The binder covered a patch of short helices and connecting loops on an acyl carrier protein from Actinomycetes, where hydrophobic side chains lay among acidic ones.

Target sequence: MPPSEAVEPAPAAQANNEGDDVVDRPTARAIRSDLQSDLARVLYCDETDLSDDATFVELGLDSILGLEFLASINARYGIRENIDAVYEHPTLAQLTQYLAQRVSAQAGDR

Starting sequence of the 93-residue minibinder: SAAEIDRLFDEFERVLDENPDLSEFVRAEVAYNRYKRRRMAGEAGAGEAGELSGEEREALRRFADRLRRLLDELPEPPEEMRRLLERLRRAIQ

A model of the two together, with the target as the first chain:
Amino acid sequence: MPPSEAVEPAPAAQANNEGDDVVDRPTARAIRSDLQSDLARVLYCDETDLSDDATFVELGLDSILGLEFLASINARYGIRENIDAVYEHPTLAQLTQYLAQRVSAQAGDR
Amino acid sequence: SAAEIDRLFDEFERVLDENPDLSEFVRAEVAYNRYKRRRMAGEAGAGEAGELSGEEREALRRFADRLRRLLDELPEPPEEMRRLLERLRRAIQ
Repeated sequence: MPPSEAVEPAPAAQANNEGDDVVDRPTARAIRSDLQSDLARVLYCDETDLSDDATFVELGLDSILGLEFLASINARYGIRENIDAVYEHPTLAQLTQYLAQRVSAQAGDR
Repeated sequence: SAAEIDRLFDEFERVLDENPDLSEFVRAEVAYNRYKRRRMAGEAGAGEAGELSGEEREALRRFADRLRRLLDELPEPPEEMRRLLERLRRAIQ
């Protein structure tokens, strides 16, 4: 019974080398993409209209839409940020960086 | 005056901090309008203690109207919020 190759994944030793993925920060790239998609949906606009450096208010985010955007973020990442996070980090670039650190910290505390 | 408006936003934020269970919609409306106020003041040049522009007054009137409606939907809004709202409406005049 030679199930040695096609059936068995033996990546356990390879998983021990996954520490290098922290340097890549694929979470930040994924978060950036998620935020752009969520923001475009909430604002009813094209993703290409969303500059990294425009503030959310400049893009048309009001208080109600801000709560919807925040709710998408909290649900997607399992966190409980309040609306102040959106104004303390008022651009896609800044919010992405904040959430990347926030989500990494939460994962570590599990 | 512009300075009076900025002080009112400070007081709104203090009352929100003192009432953490207050409606998230009230908190979001205040935060949004504080941010807009700061942006508009920067565009008007330094935001010194001067007269509010017509555009600034109109934005603040919309804020006051939305805040009033939000407070009316609450069963027991803090009296301080209503007093601050009245001061805001008088300051816009």

All structures were computed, and every effect was inferred by comparing predicted interfaces, without any measurement. The binder presented its second helix to the target. Its F25 and A28 lay against target L67, E29 hydrogen-bonded to target S63, and Y32 spanned target V57, D62, S63 and Y87. Binder A31 and Y35 also met Y87, while R39 formed a salt bridge with target E58. Each design was compared with the parent sequence, the best one so far, and succeeded it only by improving on it.

The first design, E to L at position 24 with A to Y at position 31, was predicted to render the binder far less potent at binding. E24 had grazed target L67 and A31 had rested on target Y87, but no reliable complex now emerged. Tyrosine may have been too bulky there, although the two replacements could not be separated.

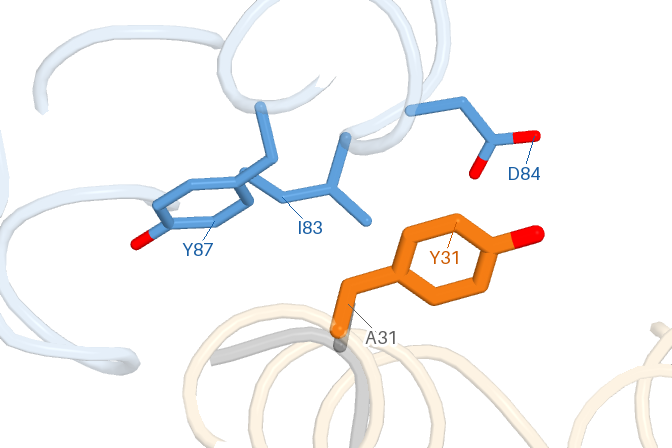
A to Y at position 31 beside target I83, D84 and Y87, with the old side chain gray, the new one orange and target residues blue. In every panel, a dashed line is a polar contact in that particular model; a bond that most other predictions lack is treated as absent in the text.

Modeled next were E to A at position 24 and A to K at position 28, which appeared to impair binding severely. The binder's placement became uncertain. A28 had fitted against target L67 and I83, a hydrophobic site that probably could not accommodate a long, charged lysine.

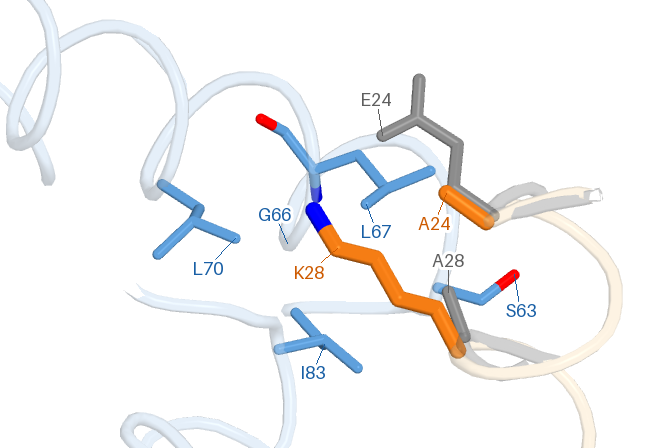
A to K at position 28 and E to A at position 24, laid onto the parent pose near target S63, L67 and I83.

Changing K to L at position 36 and R to F at position 39 seemed to help predicted binding. Leucine settled against target V57, which lysine had only brushed. Phenylalanine lay against target E58 in place of the salt bridge, and binder Y35 lost contact with target T55. Added nonpolar contact apparently outweighed an ion pair, which often contributes little when exposed to water. Both replacements were carried forward.

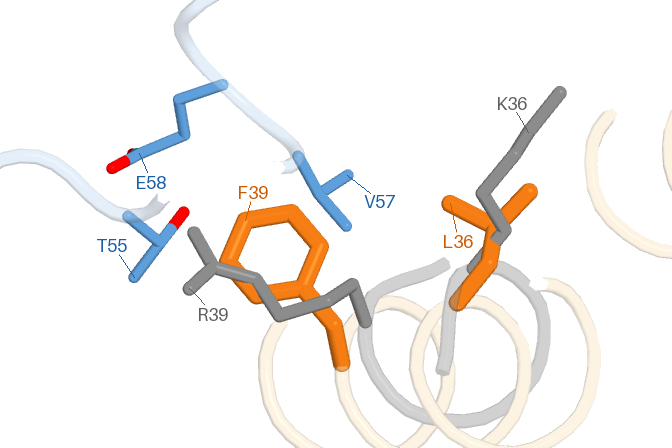
K to L at position 36 and R to F at position 39, with target T55, V57 and E58.

With E to N at position 29 and L to Y at position 36, the modeled binder held the target much less firmly. No dependable arrangement was found. The shorter asparagine may have missed the hydrogen bond to target S63, or tyrosine may have fitted target V57 less well than leucine.

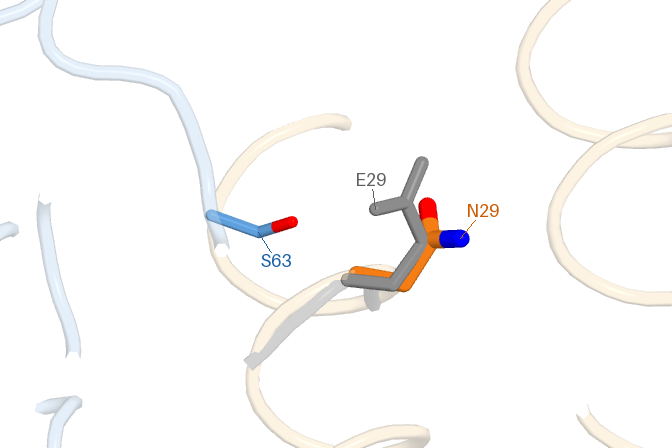
E to N at position 29, laid onto the parent pose beside target S63.

A binder with A to P at position 31 and Y to H at position 32 was expected to bind far less avidly than the parent sequence. It could not be positioned with confidence. Proline tends to disrupt a helix, and histidine offered less surface than Y32, which had reached target V57, L61, D62, S63 and Y87.

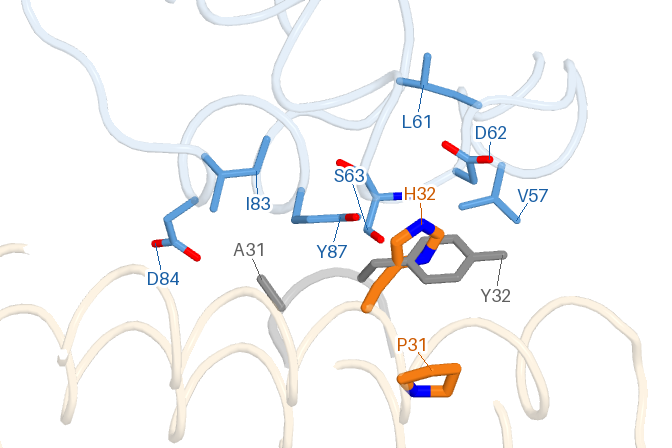
A to P at position 31 and Y to H at position 32, with target V57, D62, S63 and Y87.

Replacing F with L at position 25 and Y with N at position 35 made the binder more potent in the prediction. Leucine preserved the contact with target L67. Asparagine still lay against target Y87 and added a hydrogen bond to its backbone, a plausible source of the gain, even though binder D17 now approached the like-charged target D84. This design became the parent sequence.

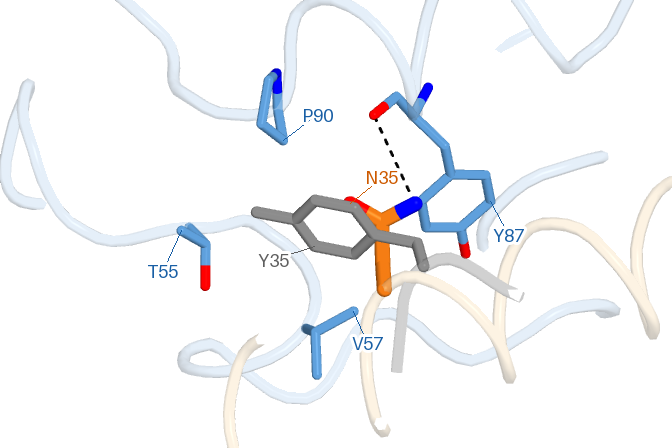
Y to N at position 35, with target T55, V57, Y87 and P90.

The next model carried E to K at position 29 and Y to W at position 32, and binding appeared greatly impaired. No convincing complex formed. Lysine could not accept a hydrogen bond from target S63 as glutamate could, and tryptophan may have overfilled the space between target V57 and Y87.

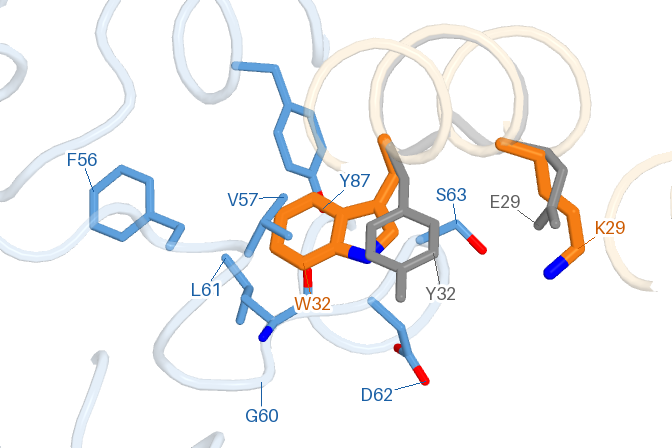
E to K at position 29 and Y to W at position 32, laid onto the parent pose near target V57, S63 and Y87.

The change of R to I at position 27 and Y to F at position 32 seemed to hurt predicted binding badly. The pose was unresolved. R27 had touched target N82 and I83 and formed a salt bridge with D84, which isoleucine could not reproduce. Phenylalanine lacked only the tyrosine hydroxyl, but the cost of that loss was not isolated.

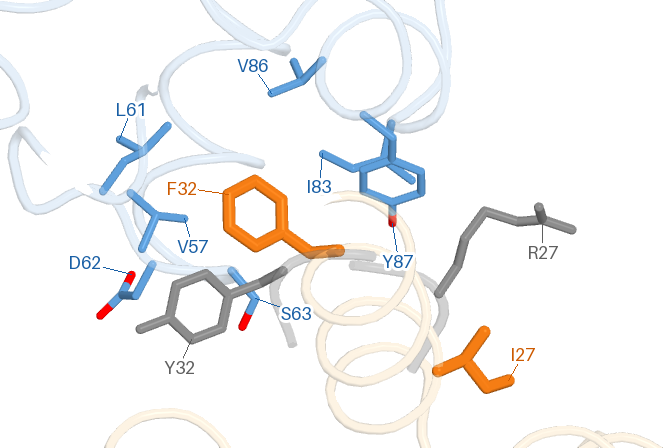
R to I at position 27 and Y to F at position 32, with target V57, S63, I83 and Y87.

With L to F at position 25 and E to M at position 29, the computed hold on the target was far weaker. The binder had no well-defined placement. Because phenylalanine had already sat against target L67 in the starting design, suspicion fell on methionine, a poor hydrogen-bonding partner for target S63.

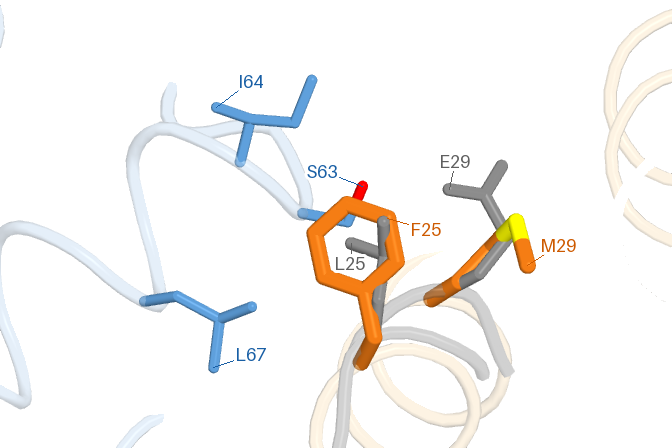
L to F at position 25 and E to M at position 29, laid onto the parent pose near target S63, I64 and L67.

The design with A to F at position 28 and N to D at position 35 was predicted to bind much less avidly. It yielded no trustworthy pose. The ring probably crowded the space alanine had occupied among target S63, L67 and I83. Aspartate also brought negative charge to an acidic surface and, unlike asparagine, had no side-chain hydrogen to donate to the backbone of target Y87.

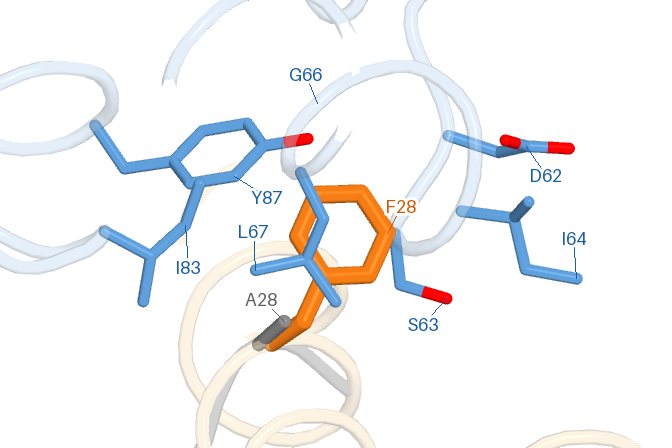
A to F at position 28 and N to D at position 35, laid onto the parent pose near target S63, L67, I83 and Y87.

Replacing Y with I at position 32 and N with W at position 35 left the binder far less potent in the model. Here a pose was retained. Tryptophan kept the backbone hydrogen bond to target Y87 and reached T55, V57 and P90, while binder L25 gained target I64. However, isoleucine lost target L61 and S63, and binder L36 and F39 lost target V57. New contacts at the edges apparently could not compensate for these losses.

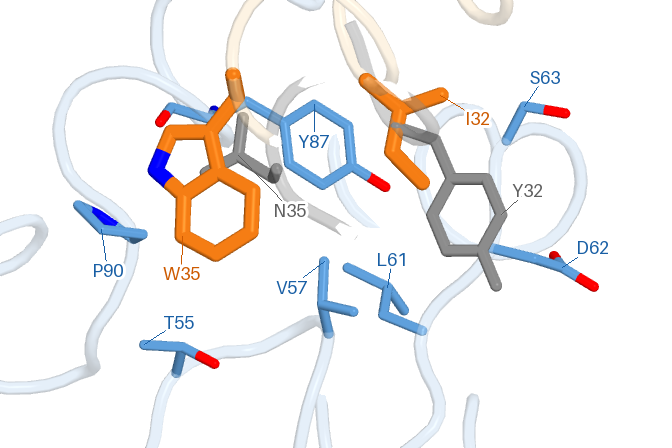
Y to I at position 32 and N to W at position 35, with target V57, L61, S63, Y87 and P90.

When E to A at position 24 and A to L at position 31 were modeled, binding appeared greatly enhanced. Alanine only skimmed target L67, where glutamate had rested. Leucine extended the contact at position 31 from target Y87 to D84, and binder R34 gained a salt bridge with target E88. A medium-sized aliphatic side chain seemed to suit this site, though removing a negative charge near an acidic target may also have contributed. Both replacements entered the parent sequence.

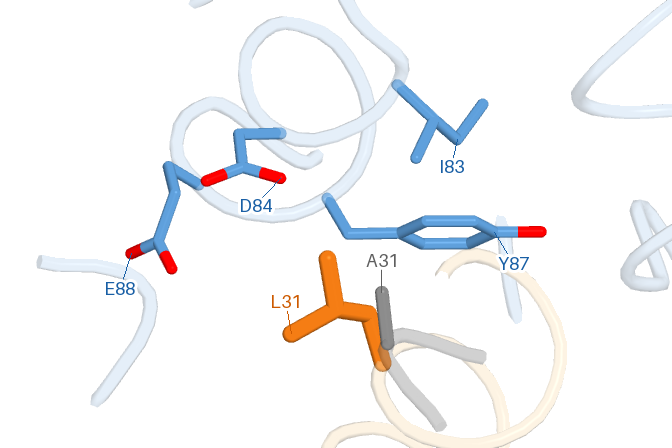
A to L at position 31, with target I83, D84, Y87 and E88.

The change of A to H at position 24 and R to F at position 38 seemed to hurt computed binding. Histidine, like alanine, hardly met target L67, and neither residue at position 38 made a stable contact. Binder E13 no longer lay near the like-charged target E88, but R34 lost its salt bridge to E88 and N35 its hydrogen bond to target Y87. The contacts at the replaced positions did not explain these shifts.

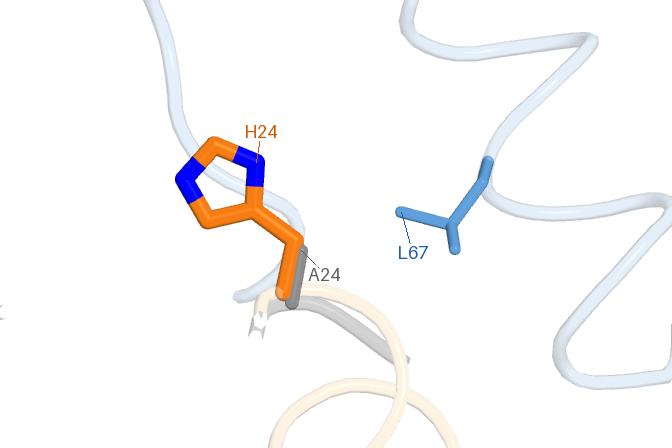
A to H at position 24, beside target L67.

With R to Y at position 27 and L to A at position 31, the binder was predicted to hold the target much less firmly. No credible complex remained. The replacements removed both the salt bridge to target D84 and leucine's contacts with D84 and Y87. Earlier parent sequences had kept their pose with alanine at position 31, which pointed toward a need for R27.

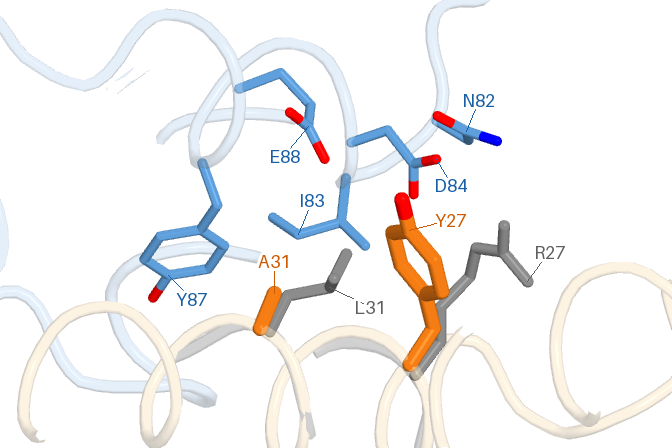
R to Y at position 27 and L to A at position 31, laid onto the parent pose near target I83, D84 and Y87.

A binder bearing R to K at position 34 and L to D at position 36 was expected to bind far less avidly. Its position was indeterminate. R34 had engaged both target E88 and the backbone of Y87, a double role that lysine might not fill. Aspartate placed a charge where leucine had covered the hydrophobic target V57.

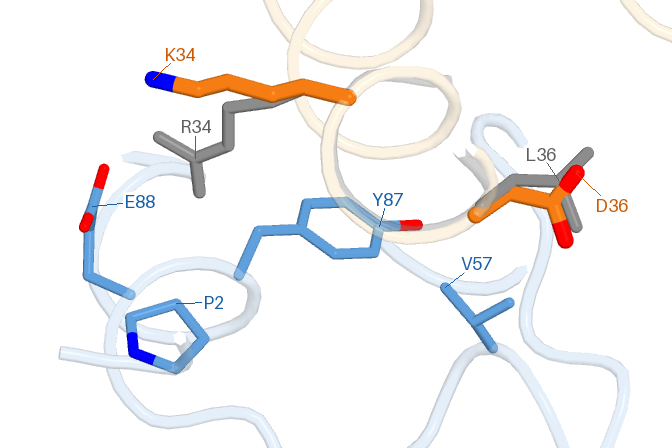
R to K at position 34 and L to D at position 36, laid onto the parent pose near target V57, Y87 and E88.

Replacing L with R at position 31 and N with E at position 33 sharply reduced predicted binding. No reliable pose was obtained. N33 had made no lasting contact, so the likelier cause was the loss of leucine's fit against target D84 and Y87, despite the charge arginine offered to D84.

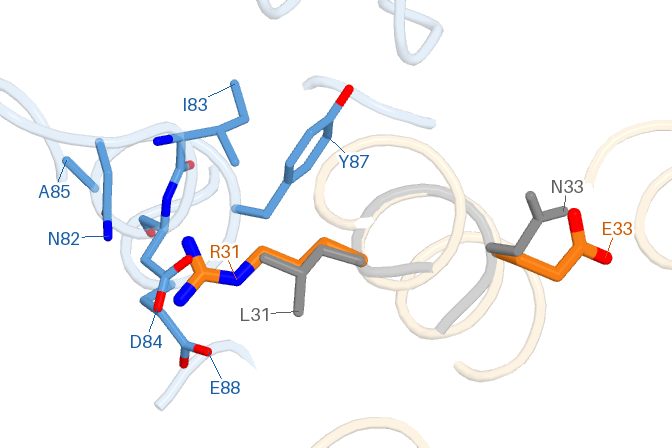
L to R at position 31 and N to E at position 33, with target D84, Y87 and E88.

The best design therefore combined A24, L25, L31, N35, L36 and F39. Its modeled interface was confident, and its predicted binding far surpassed that of the starting design.

Final sequence: SAAEIDRLFDEFERVLDENPDLSALVRAEVLYNRNLRRFMAGEAGAGEAGELSGEEREALRRFADRLRRLLDELPEPPEEMRRLLERLRRAIQ

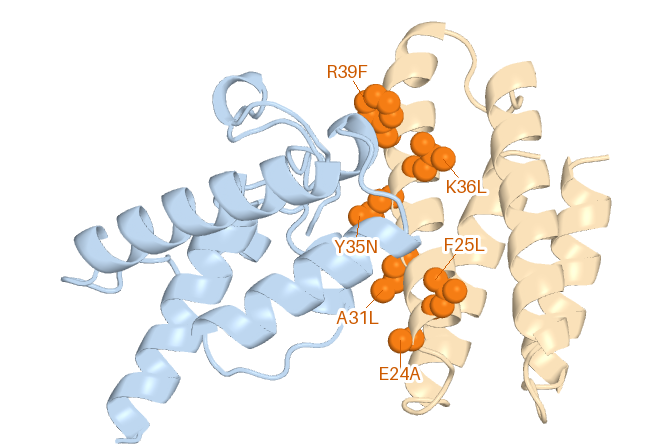
The final complex, with the target pale blue, the binder pale orange and side chains that differed from the start as orange spheres.

Although replacements were always tested in pairs, the predictions favored a recognizable pattern along the binder's second helix. At its center were a small A28 against target L67 and I83, E29 hydrogen-bonded to target S63, and Y32 spanning the surface from target V57 to Y87. Leucines at positions 25, 31 and 36 covered target L67, Y87 and V57 respectively, with F39 against target E58. Along the polar edge, R27 and R34 paired with target D84 and E88, and N35 bonded to the backbone of target Y87. The predictions disfavored designs that enlarged position 28, replaced R27, E29, Y32 or R34, put tyrosine, proline or arginine at position 31, or introduced aspartate at position 35 or 36.